# A nanobody against ComG operon protein 5 from Planococcus

Target sequence, possibly a single domain: MLSLSMFFIVFGTLLPTFQYTQQAMHLKKEKMVAFETMHEGAKQIASGTVSGQRTVDGTLYRWEFSGDLCVSYENYRGEHETVCLN

Starting nanobody (VHH): QVQLQESGGGLVQPGGSLRLSCAASGLISDVNSTSWYRQAPGKERELVATTRSISGSTQYADSVKGRFTISRDNAKNTVSLQMNSLKPEDTAVYYCNLREFVGISLESYWGQGTQVTVSS

In silico complex, binder last:
Amino acid sequence: MLSLSMFFIVFGTLLPTFQYTQQAMHLKKEKMVAFETMHEGAKQIASGTVSGQRTVDGTLYRWEFSGDLCVSYENYRGEHETVCLN
Amino acid sequence: QVQLQESGGGLVQPGGSLRLSCAASGLISDVNSTSWYRQAPGKERELVATTRSISGSTQYADSVKGRFTISRDNAKNTVSLQMNSLKPEDTAVYYCNLREFVGISLESYWGQGTQVTVSS
């Protein structure tokens, strides 16, 4: 049986850490999709295509080649993200 | 230039309901999302609800889930926030936020805000 103090440790420290880790994993998954989108855009540049987009899990990723190849999206927390290659 | 106008704020008793509306005008080409934020006195502005234009997906702050509903009215070109079971903690200025793509850039537009007050 668990003591009251063990109960407080679990709900006071370990649950917030788990929730924080899950948020970090979600952001990393979205960034991986952005890199995949960039890779797909790079394939299309050779054929003369300079922009495109795709939707993955409800998030729109837009890529554009204008000197640099960049991908922009709104992450699941509503923050604007951009990743670029030179 | 995109202009946003909020409406529907006011004074309501706890447990009551309000419906906020956000009307967008001007040249709107590539909307990514429309959101509602709120700011209580002395606090930071917080996200309340978002609807994403392409997927139609919605997202809510934990404090309002099950009580608030964001929806789009295509006939009126508006986004609404239905607020039910209102609590004094919901008292704030509510702001509409629209994000659109201009090329690769996500540009953000804000309304002037509408006051919501929940008190007995």

The site lay on the target's strands and adjoining loops, between Gln53 and His80. Numbering is sequential along each chain, with no antibody scheme applied.

All structures and effects described here were computed from models of the interface, not measured. Each step made substitutions in the binder and was compared with the baseline, the best design up to that point.

## The binder's CDR1 and CDR3 loops

Step 1, p.Asp30Tyr/p.Ser33Lys in CDR1, was predicted to weaken binding. It removed a negative charge and added an aromatic ring and a positive charge. Neither this variant nor the starting design could be placed reliably on the target, so contacts could not explain the result.

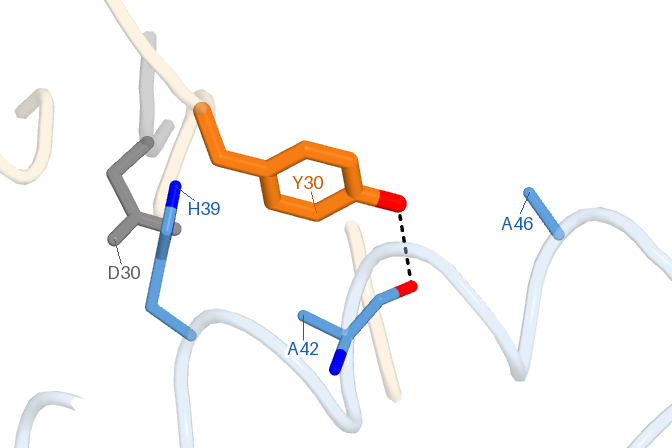
Position 30 in p.Asp30Tyr near target His39, Ala42 and Ala46, with the old binder laid onto the new pose (old side chain gray, new orange, target residues blue). Here and below, any dashes link polar atoms that lie close in one sampled model; a bond that most other predictions lack is treated as absent in the text.

In step 2, p.Asn32Gly was expected to reduce affinity. Glycine removed a CDR1 amide capable of hydrogen bonding and may have loosened the loop, but the binding mode remained uncertain.

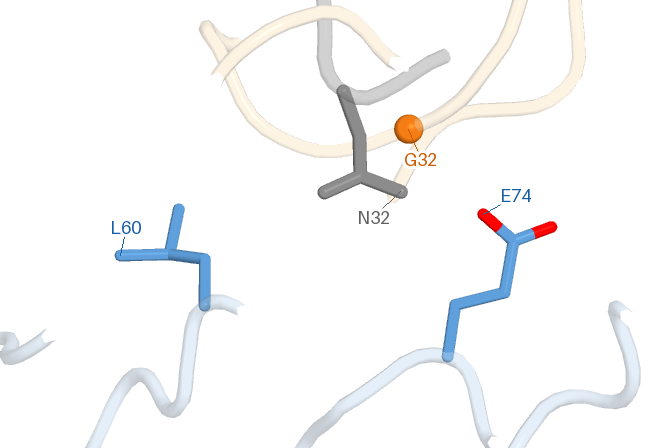
The p.Asn32Gly substitution with target Leu60 and Glu74.

Step 3 made p.Gly103Ala in CDR3 and was predicted to destabilize the complex. Alanine permits fewer backbone conformations than glycine, a possible cause that no dependable model could confirm.

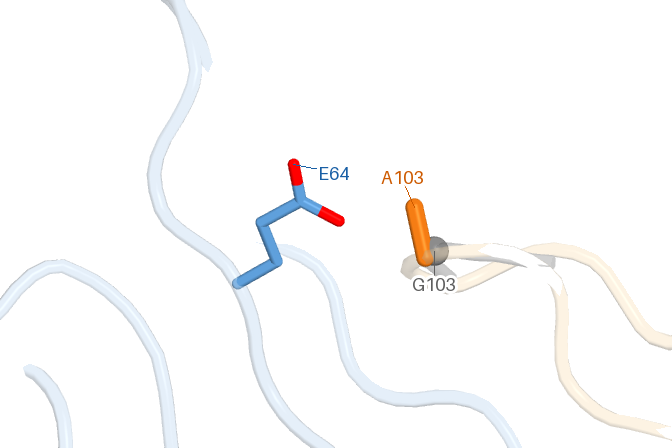
The p.Gly103Ala substitution with target Glu64.

The p.Ile104Pro variant of step 4 was expected to be a weaker binder. Proline stiffens the chain and lacks a backbone NH to donate, although the placement was again too doubtful to blame any contact.

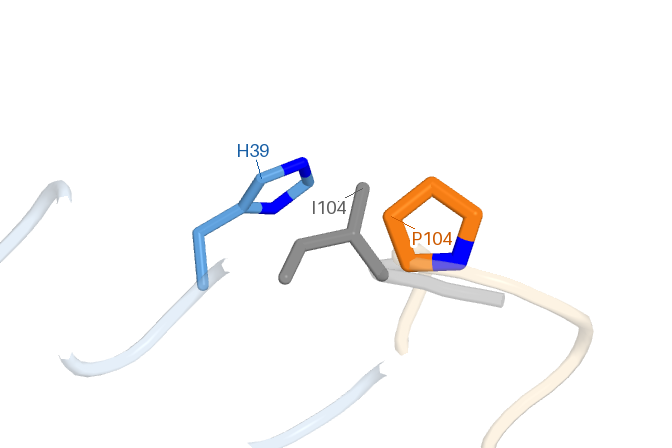
The p.Ile104Pro substitution with target His39, the old binder laid onto the new pose.

With p.Phe101Glu in step 5, binding was predicted to weaken. A CDR3 aromatic ring gave way to a carboxylate, which is costly to bury, but there was still no trustworthy interface to inspect.

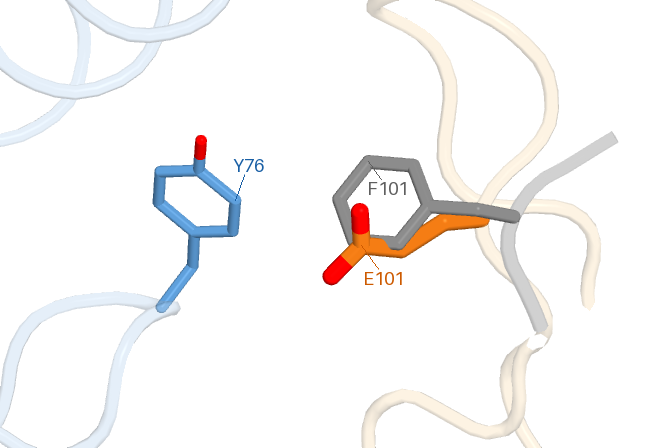
The p.Phe101Glu substitution with target Tyr76.

Step 6, p.Ile104Leu, was predicted to stabilize the complex and became the baseline. The binder now took up a defined position, with Leu104 resting on target Arg62, Trp63, Glu64, Cys70 and Ser72 and its backbone hydrogen bonding to target Ser72 and His80. Leucine is the same size as isoleucine but branches one carbon farther from the backbone. That shape may have let the side chain settle onto the strands while the main chain came close enough to bond.

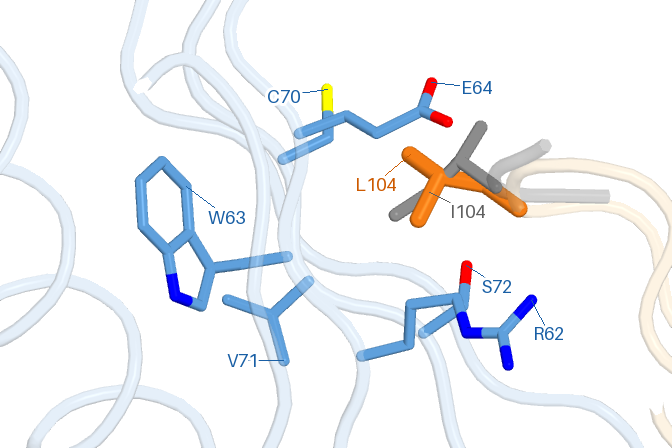
The p.Ile104Leu substitution with target Arg62, Trp63, Glu64, Cys70 and Ser72.

## The surface around target Leu60

In step 7, the CDR2 substitution p.Ile54Ser was expected to reduce affinity. Ile54 had leaned on target Leu60, whereas serine touched and hydrogen bonded to target Thr55. Binder Phe101 also lost contact with target Tyr73. The new polar bond apparently did not repay the lost nonpolar packing.

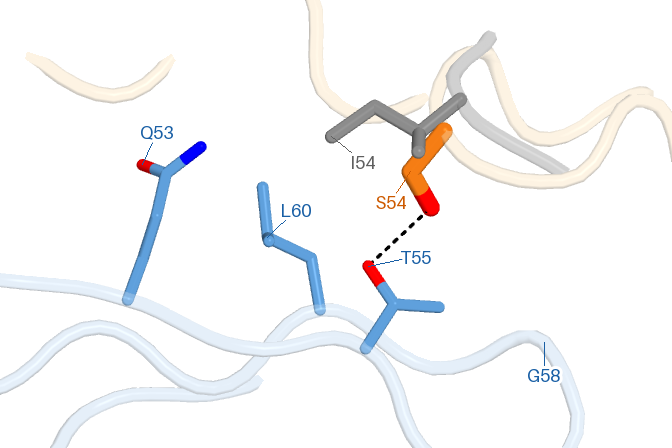
The p.Ile54Ser substitution with target Gln53, Thr55, Gly58 and Leu60.

Step 8 combined p.Phe101Trp/p.Ser105Asp in CDR3, was predicted to strengthen binding, and was carried forward. Like phenylalanine, Trp101 lay against target Leu60, Arg62 and Ser72, though it no longer reached Tyr73. Position 105 only grazed target His80 before and after.

Elsewhere, binder Arg52 gained a hydrogen bond to target Thr59, and binder Ser57 and Arg99 bonded to the backbones of target Gly58 and Gly78, respectively. Arg52 stopped packing against target Glu74, and the backbone of binder Gly103 lost its bond to target Arg62. The broader indole ring may have covered its patch better, but neither substitution was tried alone, so the credit belonged to the pair.

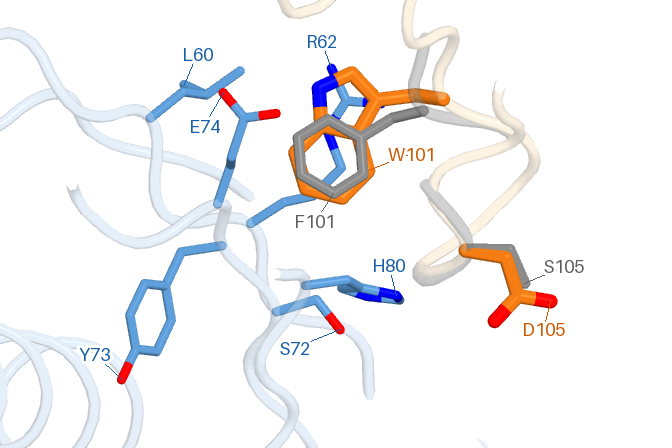
The p.Phe101Trp/p.Ser105Asp substitutions with target Leu60, Arg62, Ser72, Tyr73, Glu74 and His80.

## The strands bearing target Arg62 and Glu74

Step 9, p.Leu106Tyr in CDR3, was predicted to destabilize the complex severely. Leu106 had packed against target Glu74 and His80, and with tyrosine the binder had no reliable placement. The rigid, hydroxyl-tipped ring may have been a poor match for the surface leucine covered.

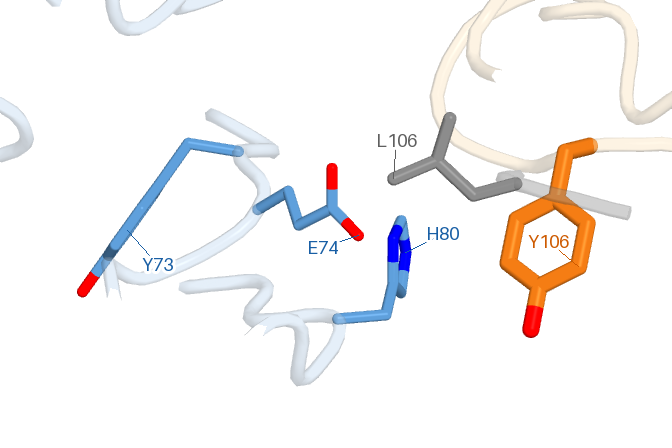
The p.Leu106Tyr substitution with target Tyr73, Glu74 and His80.

The p.Leu104Glu variant of step 10 was expected to be a much weaker binder. The defined binding mode seen with leucine disappeared. A carboxylate there would have replaced nonpolar packing and sat near target Glu64, so both burial of charge and repulsion were plausible costs.

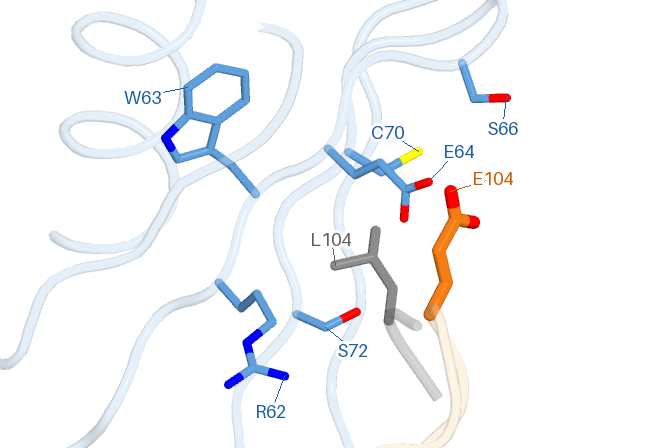
The p.Leu104Glu substitution laid onto the earlier pose, with target Arg62, Trp63, Glu64, Cys70 and Ser72.

In step 11, p.Asp30Glu was expected to reduce affinity sharply. Both acids formed a salt bridge with target Arg62. Binder Gly103 regained its backbone bond to that arginine, while binder Ser57 lost its bond to target Gly58. These small exchanges did not explain so large an effect, but keeping the charge was evidently not enough.

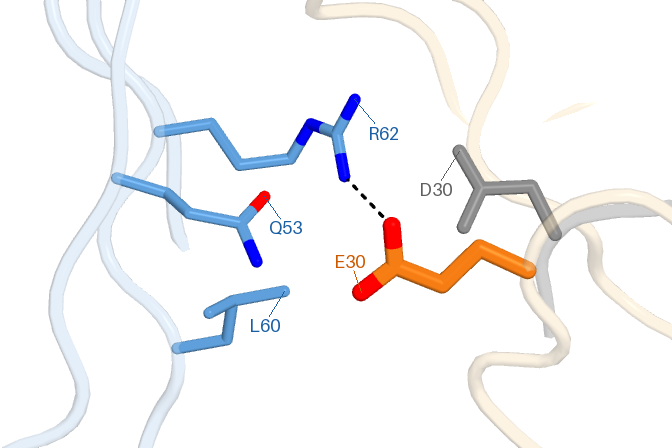
The p.Asp30Glu substitution with target Gln53, Leu60 and Arg62.

Step 12, p.Arg99Lys in CDR3, was expected to enhance affinity and became the baseline. Lysine kept arginine's salt bridge to target Glu74 and its hydrogen bond to the target Gly78 backbone, and it also packed against Glu74. Its slimmer end may have allowed a closer fit. The bond from binder Ser57 to target Gly58 was lost here too, suggesting that it was dispensable.

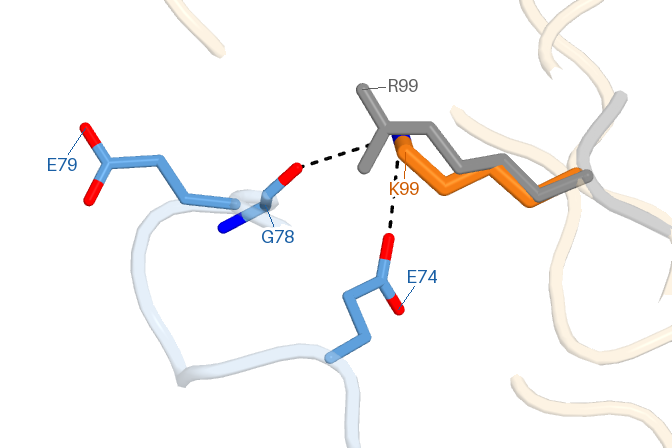
The p.Arg99Lys substitution with target Glu74, Gly78 and Glu79.

For p.Asp30Ser/p.Leu104Val in step 13, binding was predicted to weaken greatly. The complex could no longer be modelled with confidence. Serine lacked the charge to pair with target Arg62, and valine was shorter than leucine and branched next to the backbone, like the original isoleucine. Either change could have been responsible.

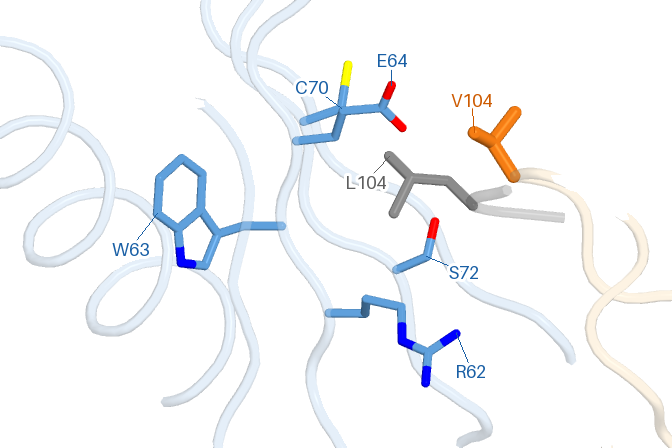
The p.Leu104Val substitution laid onto the earlier pose, with target Arg62, Trp63, Glu64, Cys70 and Ser72.

Step 14, p.Leu104Ser, was predicted to destabilize the complex substantially. Serine hydrogen bonded to the backbone of target Trp63, still touched Glu64 and kept the main-chain bond to Ser72. However, it gave up the rest of leucine's packing and the bond to target His80. New contacts from binder Gly103 to target Arg62 and from binder Leu106 to target Tyr73 did not compensate, suggesting that leucine's nonpolar bulk mattered more than added hydrogen bonds.

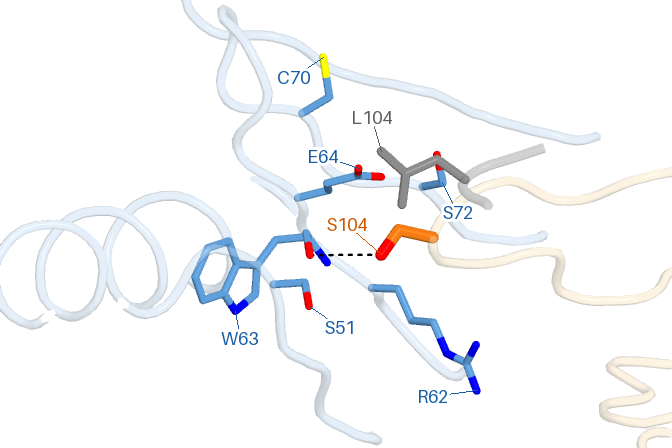
The p.Leu104Ser substitution with target Arg62, Trp63, Glu64, Cys70 and Ser72.

Step 15 introduced p.Asp30Tyr/p.Leu106Trp, and the variant was expected to be a weaker binder. Tyr30 traded the salt bridge with target Arg62 for packing and a hydrogen bond at target Gln53, while Trp106 stayed on target Glu74 and His80.

The binder shifted, bringing its Ile54 against target Gly58 and its Trp101 against target Tyr73 and His80. Binder Asn32 and Ser33 lost their hydrogen bonds to target Glu74, and framework Leu47 left target Arg77. These losses may have outweighed the new packing, though neither substitution could be singled out. The penalty was milder than for p.Leu106Tyr, so size alone was unlikely to explain position 106.

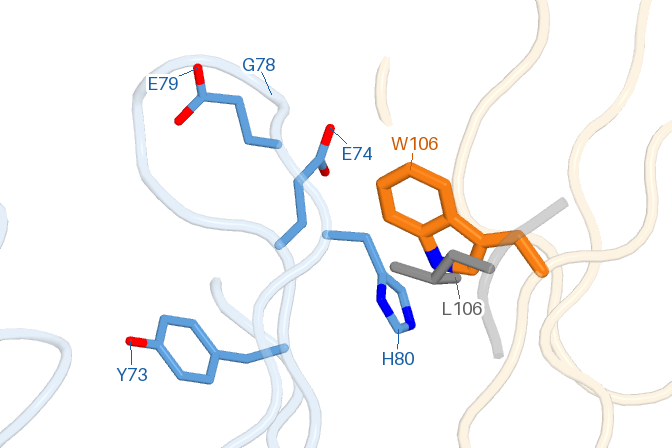
The p.Leu106Trp substitution with target Tyr73, Glu74, Gly78, Glu79 and His80.

In step 16, p.Ser33Thr was predicted to leave binding essentially unchanged, and serine was retained. Threonine preserved the hydrogen bond to target Glu74 and added packing against it, but binder Arg52 lost its salt bridge to the same glutamate. The gain and loss may have cancelled.

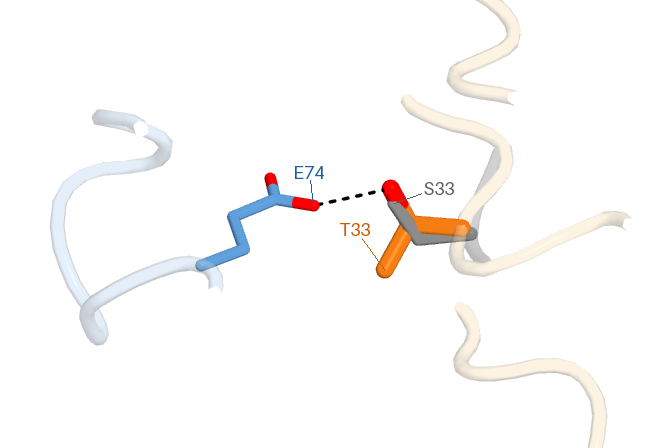
The p.Ser33Thr substitution with target Glu74.

Step 17, p.Asp30Met, was expected to reduce affinity greatly. Neutral methionine could not replace the salt bridge to target Arg62, and the binder's position became uncertain. Together with the glutamate result, this suggested a need for both aspartate's charge and its short reach.

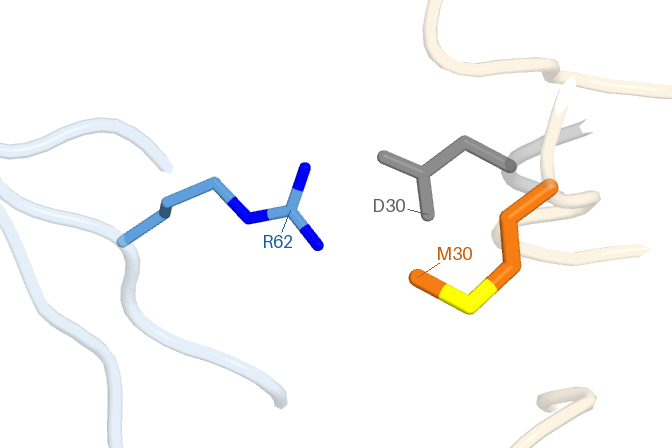
The p.Asp30Met substitution laid onto the earlier pose, with target Arg62.

With p.Leu106Thr in step 18, binding was predicted to weaken markedly. No dependable binding mode remained. Threonine, shorter and more polar, probably could not reproduce leucine's fit against target Glu74 and His80.

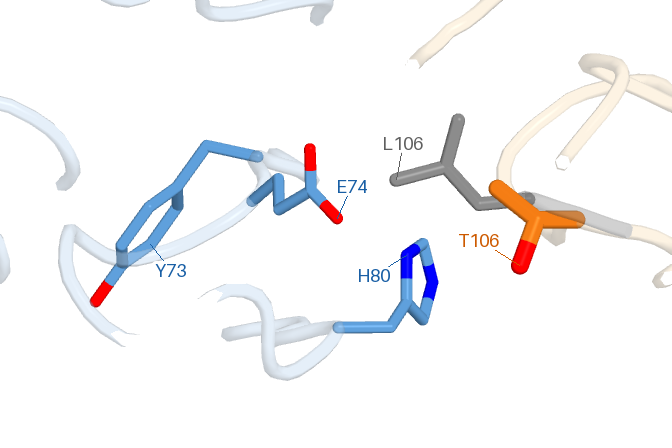
The p.Leu106Thr substitution with target Tyr73, Glu74 and His80.

## The whole interface

The best design came from step 12 and carried p.Arg99Lys/p.Phe101Trp/p.Ile104Leu/p.Ser105Asp, all in CDR3. It was expected to be a much stronger binder than the starting nanobody, although its interface was modelled with only moderate confidence.

Final sequence: QVQLQESGGGLVQPGGSLRLSCAASGLISDVNSTSWYRQAPGKERELVATTRSISGSTQYADSVKGRFTISRDNAKNTVSLQMNSLKPEDTAVYYCNLKEWVGLDLESYWGQGTQVTVSS

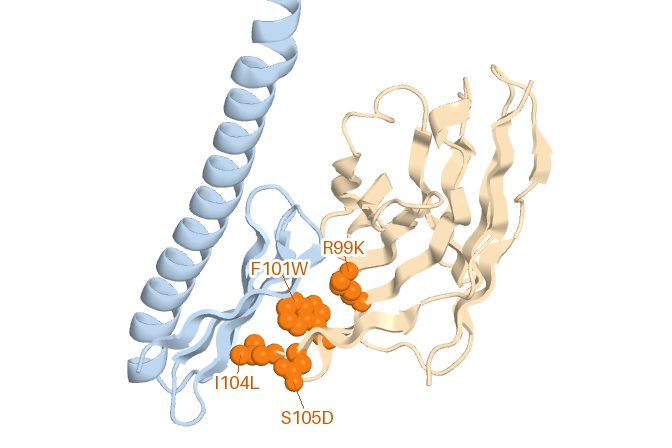
The whole final complex, with the target pale blue, the binder pale orange and side chains that differ from the start as orange spheres.

The predictions favored nonpolar CDR3 side chains of the right shape on the target's strands. Leucine suited position 104, over target Arg62 to Glu64, Cys70 and Ser72, and position 106, against target Glu74 and His80. Trp101, introduced together with Asp105, covered target Leu60, Arg62 and Ser72.

Around this packing, they favored complementary charges: aspartate at binder position 30 for target Arg62, and lysine at 99 for target Glu74. That glutamate also engaged binder Arg52, Asn32 and Ser33, where threonine served about equally well. At the edges, binder Ser55 and Gln59 bonded to the backbones of target Gly58 and Tyr76, and binder Leu47 rested on target Arg77, though these positions were never varied.

The predictions argued against polar, charged or backbone-restricting residues at binder position 104, tyrosine or threonine at 106, and lengthening or neutralizing Asp30. They also disfavored serine at 54 and, on less certain models, glycine at 32, glutamate at 101 and alanine at 103.